Editing a Helical Minibinder Against a MOSC Domain-Containing Protein

The binder covered a mixed surface on its target, a MOSC domain-containing protein from Planctomycetota. The site ran from a strand near the amino terminus, across neighboring strands, to a helical patch, with hydrophobic side chains in the middle and charged ones around the rim. All structures and outcomes were computed rather than measured, so every verdict on binding is a prediction based on scoring a modeled interface.

Target sequence: MQVIDLAVRPSKGATPERVLELSCDPEAGVIGDHGSSRRRQITLLSTEQWQCACEQVGHEVAWTTRRANLLVSGGTFGPEHDGRKLRIGTVEILIHGELVPCQQMEDQQPGLLQSLQPDWRGGLHGEIITAGTIRPGDDLEAID

Starting binder, 63 residues: QEREELEKRALEIVRKAVAEHRANKGVSPAQAFYEVAQKQDPELYHRYAVRLYFLFEEELKKQ

Structure prediction before any mutation:
């Protein structure tokens, strides 16, 4: 799997902004990102699963509408990732589960909330264990 | 009409990204896509990045 693109939420309610690199810190979370918590410091979205959701909706929807940090391609996310560690360069992420979609998705695009329910299409969330910087083109791999 | 121009523009961008990757062995496919596509047409990239990436993968398989 490879990182395709990156975004942060610069303030409460703000549209996510794409960034050139994602600075990750175990204490601070994703630098410049708003609304994270200790167990949800960083979020990941699969291009394959996002495409499935868009096809079900019948519209092309910008991936930043999901409000995730990392757009990843070359696989899908699912229950097998829960409790696993993922590595991107020096950054290690402990996965705490599915990034469950909420009503905001439906408010942005009718049908999007429903289309994100199957198969963990909403993505993953996790905790930053090891600091580093993530850039487009970086490989993502499961460790353990 | 507009759909046809979108598809034509998307293929132009994707082919440039494939060419960049093939010309520069130090750049991975995903990095070449990111660098080329978002610079060529930022608005189209913003709206259609995922679809563009799938078209890029398809084009990359061609000789």
């Amino acid at each position: 799997m490879q990182v395709i693109d990156l975004a942060v939420r610069p303030s409460k309610g703000a549209t996510p902004e794409r960034v050139l690199e994602l600075s990750c810190d175990p204490e601070a979370g994703v630098i410049g990102d708003h609304g994270s918590s200790r167990r949800r410091q960083i979020t990941l979205l699969s291009t394959e699963q996002w495409q499935c959701a868009c096809e079900q909706v019948g519209h092309e929807v910008a991936w930043t509408t999901r409000r995730a940090n990392l757009l990843v391609s070359g696989g899908t996310f699912g229950p097998e990732h829960d409790g696993r560690k993922l590595r991107i360069g020096t950054v290690e992420i402990l996965i705490h589960g599915e990034l469950v979609p909420c009503q905001q998705m439906e408010d942005q695009q009718p049908g999007l909330l429903q289309s994100l329910q199957p198969d963990w299409r909403g993505g993953l969330h996790g905790e930053i264990i090891t600091a580093g910087t993530i850039r487009p083109g970086d490989d993502l791999e499961a460790i353990d | 009409q507009e759909r046809e121009e979108l598809e034509k523009r998307a293929l132009e961008i994707v082919r440039k990204a494939v060419a960049e990757h093939r010309a520069n062995k130090g750049v991975s496919p995903a990095q070449a896509f990111y660098e080329v596509a978002q610079k060529q047409d930022p608005e189209l990239y913003h709206r259609y990045a995922v679809r563009l990436y799938f078209l890029f993968e398809e084009e990359l398989k061609k000789q």

From the binder's second helix, Ala30 rested on target Gln2, Phe33 on target Ile4, and Tyr34 on target Asp5 and Pro136. From its third helix, Tyr45 reached target Asp5 and Arg18, Tyr48 and Arg51 met target Glu60, and Val50, Tyr53 and Phe54 covered the ground between. Each candidate carried three edits to the binder and was compared with the parent sequence, meaning the best design up to that point.

The first candidate changed Ala30 to Thr, Arg47 to Val and Val50 to Ser, and was far inferior by the score. No reliable bound arrangement emerged. Val50 had nestled against target Thr47, Trp50 and Leu71, a largely nonpolar patch that a small, polar serine would probably cover poorly. Arg47, also on the third helix, had only grazed target Val61 and Ala62.

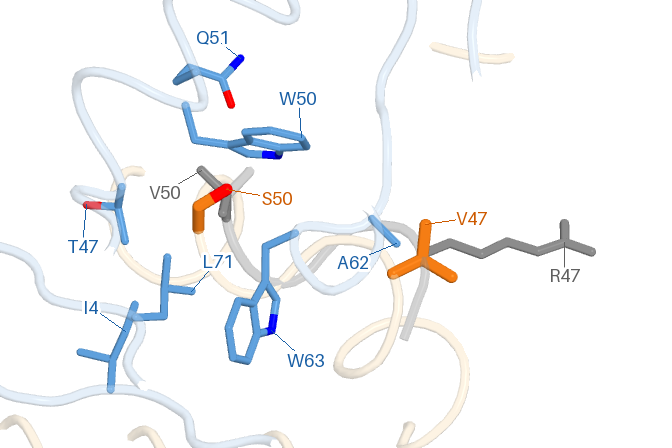
Val50 to Ser and Arg47 to Val near target Thr47, Trp50, Ala62 and Leu71, with old side chains gray, new ones orange and target residues blue. These views use one predicted model apiece and draw its polar contacts as dashes; only those that persist from model to model count as bonds in the text.

Ala30 to Val, Val50 to Leu and Arg51 to Gln were together predicted to be strongly deleterious. The model could not place this binder with confidence. The larger side chains may have crowded target Gln2 and Trp50, while uncharged glutamine could not keep the salt bridge from Arg51 to target Glu60.

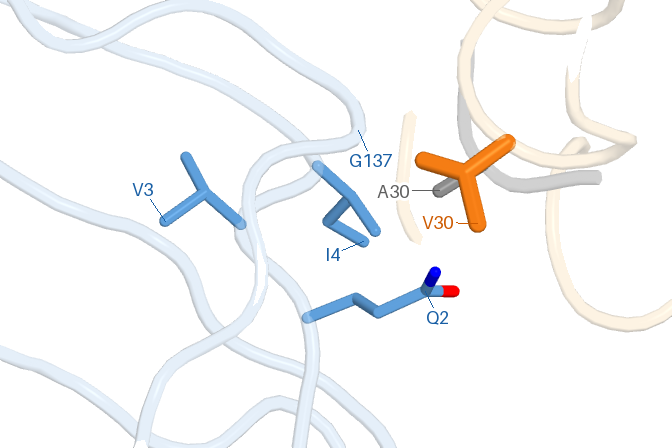
Ala30 to Val beside target Gln2, Val3, Ile4 and Gly137.

Another candidate combined Tyr45 to Asp, Arg47 to Ile and Arg51 to Lys, and scored far below the parent sequence. Its position on the target was uncertain. Tyr45 had hydrogen-bonded to target Asp5 and leaned on both that residue and Arg18. Aspartate removed the ring and brought a negative charge toward Asp5, a plausible cost, although the other edits could have contributed.

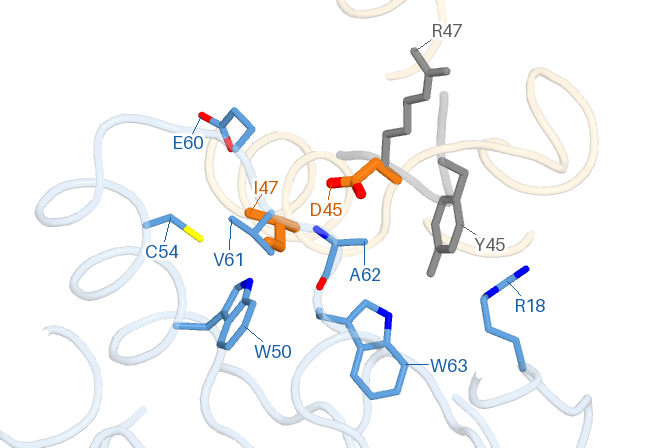
Arg47 to Ile and Tyr45 to Asp, overlaid on the parent's pose, with target Arg18, Glu60, Val61 and Ala62.

The edits Phe33 to Tyr, Tyr48 to Phe and Val50 to Ile proved far inferior by the score. Though chemically conservative, they left no dependable model of the complex. A hydroxyl was added near hydrophobic target Ile4, another was removed near target Glu60, and an extra carbon faced target Trp50 and Leu71. A closely fitted interface may have had little room for such changes.

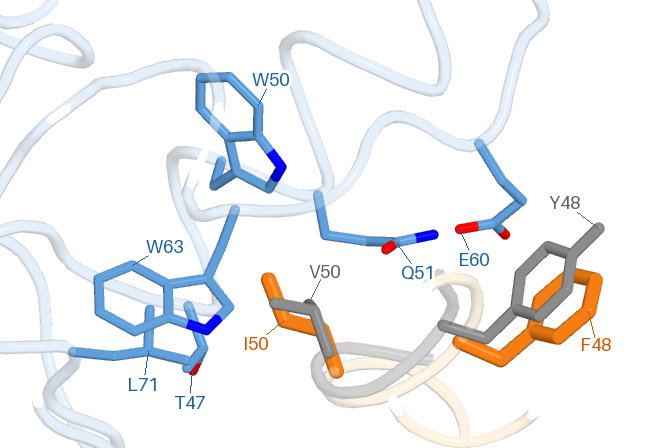
Val50 to Ile and Tyr48 to Phe near target Thr47, Trp50, Glu60 and Leu71.

For Ala30 to Phe, Phe33 to Leu and Glu57 to Ala, the prediction was strongly deleterious. The docking was unresolved. A large ring replaced the methyl group against target Gln2, and a smaller side chain replaced the ring against target Ile4, so both crowding and a gap were possible. Glu57, on the third helix, had merely brushed target Ser73.

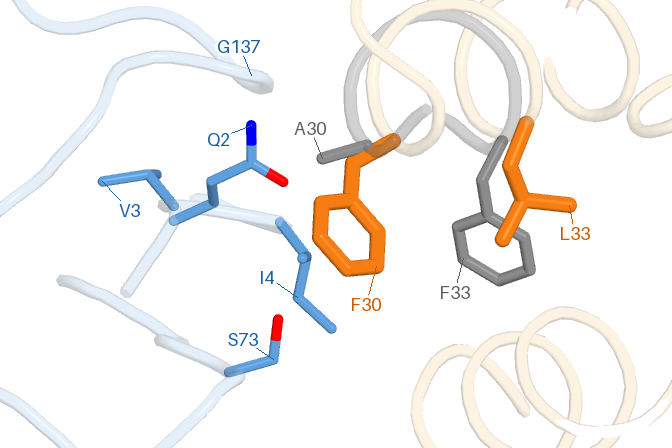
Ala30 to Phe and Phe33 to Leu beside target Gln2, Ile4 and Ser73.

Changing Phe33 to Met, Arg51 to Trp and Tyr53 to Leu gave a candidate that was much inferior by the score. No convincing complex was obtained. Both aromatic rings that had covered target Ile4 were gone, including the one that also reached target Ser73, and bulky tryptophan offered no charge to pair with target Glu60.

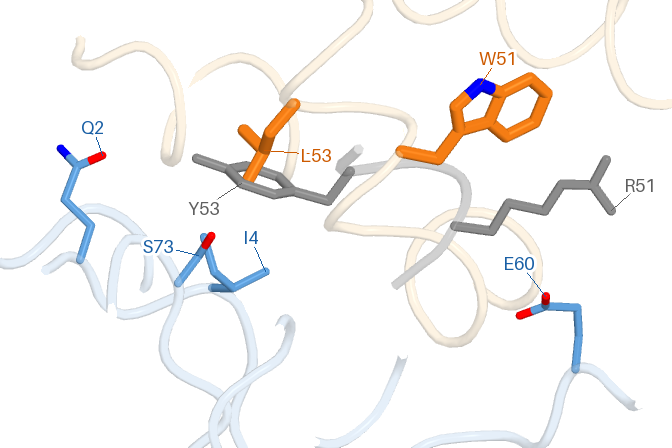
Tyr53 to Leu and Arg51 to Trp with target Gln2, Ile4, Glu60 and Ser73.

Arg47 to His, Ala49 to Lys and Phe54 to Tyr, all on the third helix, were predicted to do great harm. The new contacts could not be read reliably. Ala49 had lain at the edge of target Trp63, where a long, charged lysine might not fit. Phe54 had pressed against target Thr47, Glu48 and Gln51, perhaps leaving no space for a hydroxyl.

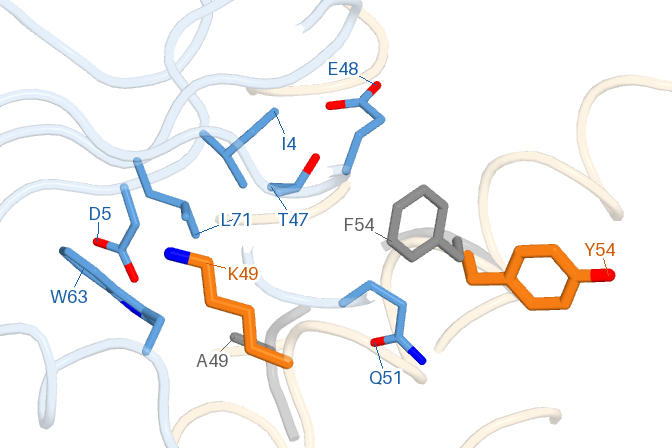
Ala49 to Lys and Phe54 to Tyr, superimposed on the parent's pose, near target Thr47, Glu48, Gln51 and Trp63.

The candidate with Ala30 to Gln, Tyr45 to Lys and Phe54 to Met was also far inferior by the score. It found no trustworthy placement. Lysine could in principle pair with target Asp5, but it might also repel target Arg18. Flexible chains had replaced two rigid rings, and a longer residue faced target Gln2.

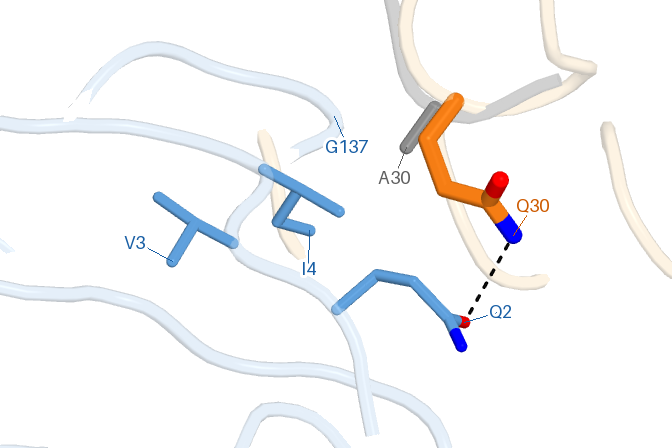
Ala30 to Gln next to target Gln2, Val3, Ile4 and Gly137.

A strongly deleterious prediction followed the edits Tyr34 to Glu, Arg47 to Met and Phe54 to His. The bound arrangement remained in doubt. Glutamate put an acid where a ring had lain over target Asp5 and Pro136, inviting repulsion, and histidine offered target Thr47 a smaller, more polar face than phenylalanine had.

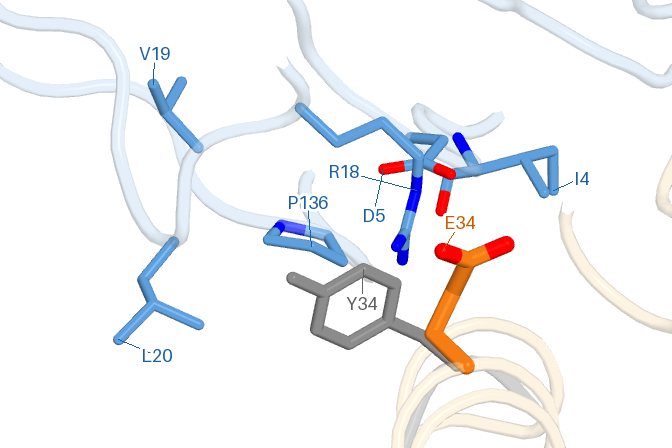
Tyr34 to Glu, laid onto the parent's pose, with target Asp5, Arg18, Leu20 and Pro136.

With Tyr34 to Arg, Tyr45 to Asp and Phe54 to Ser, the candidate was far inferior by the score. Here the contacts could be examined. Arg34 formed a salt bridge with target Asp5 and touched Leu20 and Pro136, but sat close to the like-charged target Arg18, which paired with Asp45. Ser54 made no lasting contact.

Elsewhere, binder Ser28 and Ala30 gained contacts with target Pro136, and binder Glu35 with target Leu20. However, Ala30 left target Gln2, Phe33 left target Ile4, and Val50 left target Trp50. The new salt bridges apparently could not make up for the lost packing.

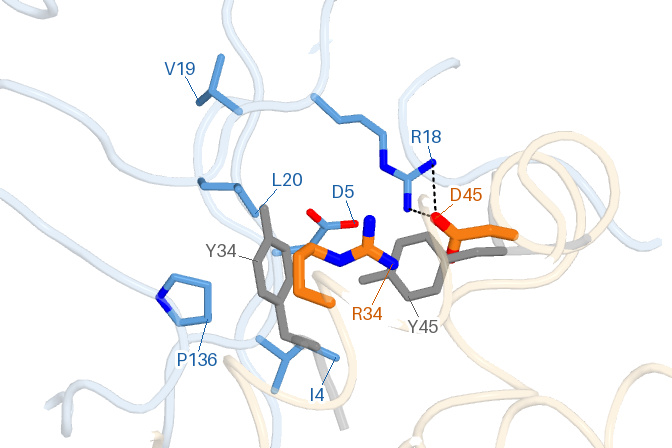
Tyr34 to Arg and Tyr45 to Asp among target Asp5, Arg18, Leu20 and Pro136.

Lys16 to Gln, Glu35 to Lys and Arg47 to Tyr were predicted to be neutral, and the parent sequence was retained. Positions 16 and 35, on the first and second helices, had no persistent target contact before or after. Tyr47 only skimmed target Glu60, Val61 and Ala62, while binder His46 settled against Ala62. These peripheral positions seemed tolerant of quite different chemistry.

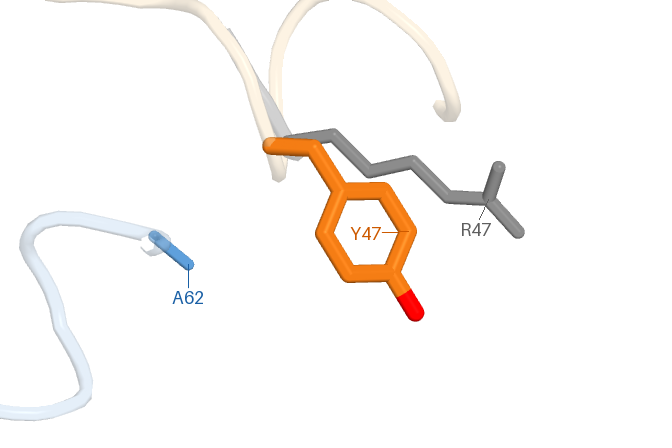
Arg47 to Tyr beside target Ala62.

The combination of Ala30 to Ile, Tyr34 to Phe and Ala49 to Val was greatly inferior by the score. The model gave no secure fit. Branched side chains replaced alanines next to target Gln2 and Trp63, where space may have been tight, and the ring beside target Asp5 lost its hydroxyl.

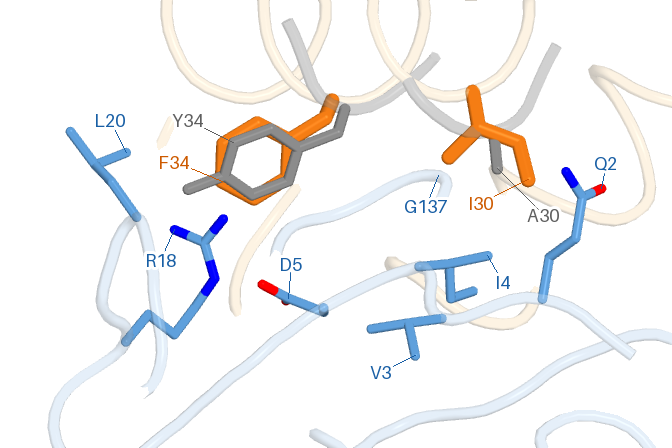
Tyr34 to Phe and Ala30 to Ile near target Gln2, Ile4, Asp5 and Arg18.

Editing Ala30 to Leu, Phe54 to Tyr and Glu57 to Arg was predicted to be highly deleterious. Again the placement was unreliable. Besides reversing a charge near target Ser73, this candidate enlarged the residues facing target Gln2 and Glu48. Every enlargement of Ala30 had accompanied a large loss, which suggested a size limit, although none was tested alone.

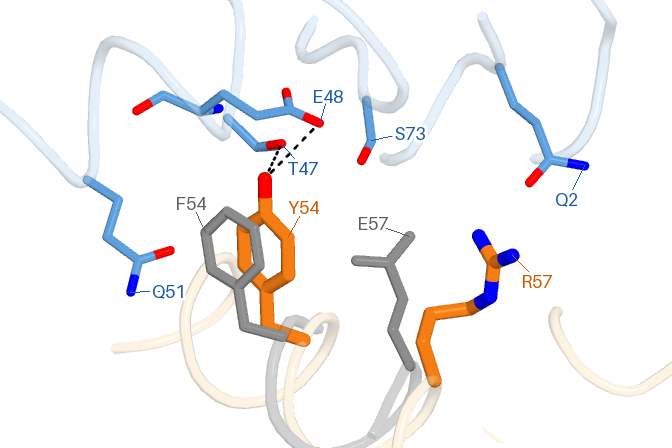
Phe54 to Tyr and Glu57 to Arg with target Thr47, Glu48, Gln51 and Ser73.

The next candidate carried Gln31 to Arg, His46 to Glu and Arg51 to Lys, and was superior by the score. On the second helix, Gln31 had scarcely reached target Pro136 and Gly137, whereas the longer arginine hydrogen-bonded to the backbone of Pro136. On the third, His46 had grazed target Ala62 and Thr64, whereas glutamate formed a salt bridge with target Arg18. Lys51 still lay against target Glu60 but lost the salt bridge. The gain plausibly came from adding polar contacts around an intact center. All three edits passed into the new parent sequence.

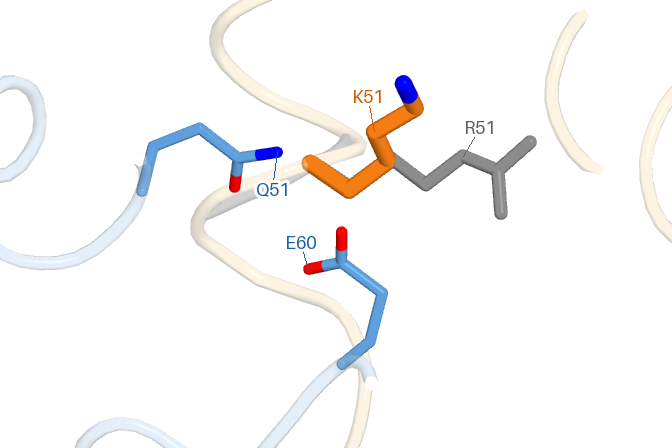
Arg51 to Lys near target Gln51 and Glu60.

Against this parent, Glu35 to Asp, Arg47 to Lys and Tyr53 to Leu were predicted to be neutral and were not kept. Asp35 stayed clear of the target, and Lys47 remained at its margin. Leu53 preserved the hydrophobic contact with target Ile4 and exchanged target Ser73 for Thr47, while binder Glu57 gained a hydrogen bond to Ser73. A ring therefore seemed dispensable at position 53.

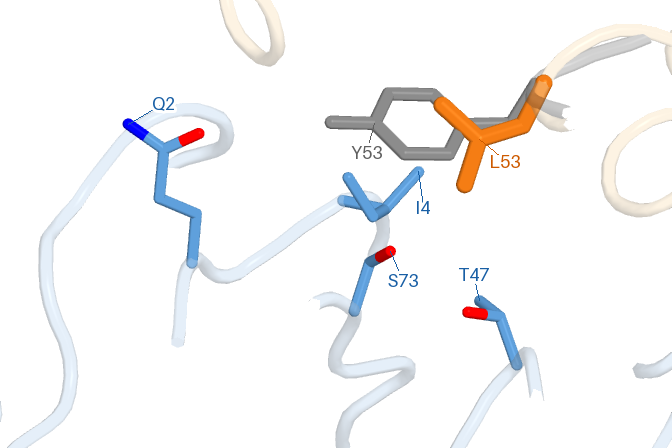
Tyr53 to Leu among target Gln2, Ile4, Thr47 and Ser73.

Leu6 to Ile, Ala30 to Gly and Tyr53 to Leu yielded a candidate inferior by the score, so the parent sequence stood. Leu53 and Glu57 behaved as in the preceding candidate, pointing suspicion at the other edits. Position 6, on the first helix, stayed away from the target. Gly30 made a backbone hydrogen bond to target Gln2, but lacked the methyl group that had packed there, and glycine also tends to destabilize helices.

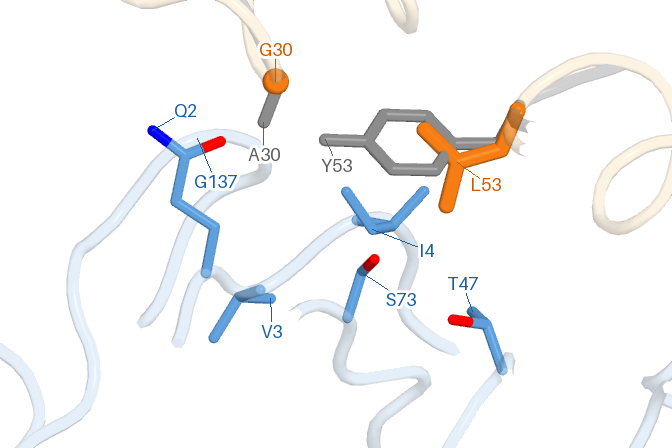
Tyr53 to Leu and Ala30 to Gly with target Gln2, Ile4, Thr47 and Ser73.

Lys8 to Arg, Ile13 to Val and Arg47 to Val were predicted to be beneficial, and all were carried forward. Positions 8 and 13, on the first helix, had no stable target contact in either form, so the contacts could not explain any effect of theirs. Val47 packed against target Glu60, which arginine had only brushed, and this closer fit may have helped. The same valine had appeared in the first candidate, a reminder that a poor result for a group did not condemn each member.

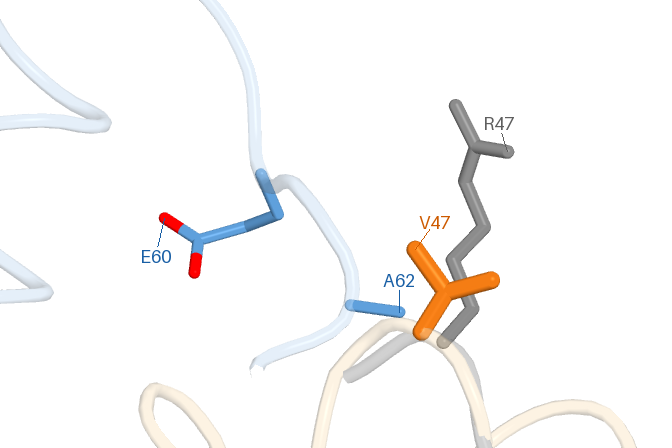
Arg47 to Val beside target Glu60 and Ala62.

That candidate was the best overall, far superior to the start by the score, with a confidently predicted interface. It held Arg8, Val13, Arg31, Glu46, Val47 and Lys51. The starting packing contacts survived, joined by hydrogen bonds from binder Ser28 to the backbone of target Gly137 and from the Ala30 backbone to target Gln2. The Glu46 salt bridge was not among its contacts, leaving the importance of that pairing uncertain.

Final binder: QEREELERRALEVVRKAVAEHRANKGVSPARAFYEVAQKQDPELYEVYAVKLYFLFEEELKKQ

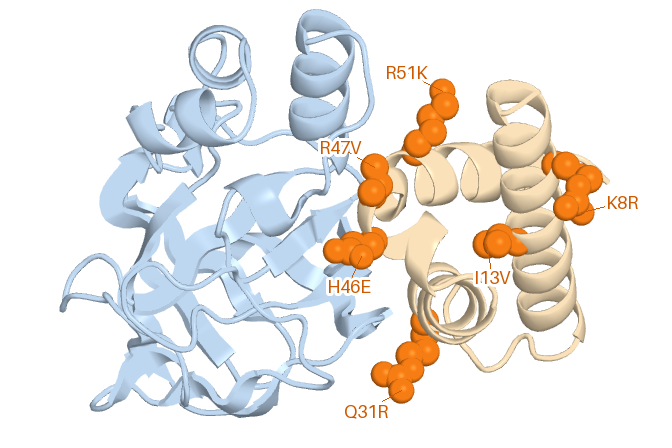
The whole final complex, with the target pale blue, the binder pale orange and side chains that differ from the start shown as orange spheres.

For this target, the predictions favored a closely fitted, largely nonpolar center: alanine at binder position 30 against target Gln2, phenylalanine at 33 over target Ile4, valine at 50 on target Thr47, Trp50 and Leu71, and phenylalanine at 54 against target Thr47, Glu48 and Gln51. They favored keeping tyrosines at 34 and 45 beside target Asp5 and at 48 beside target Glu60, while position 53 accepted tyrosine or leucine.

At the rim, they favored a long hydrogen-bond donor at 31 for the backbone of target Pro136, and valine at 47 with lysine at 51 against target Glu60. They weighed against enlarging the alanines at 30 and 49, using glycine at 30, resizing Val50, and trading the rings at 34, 45 and 54 for charged or polar side chains. Because edits always came in groups, these preferences were inferences about combinations.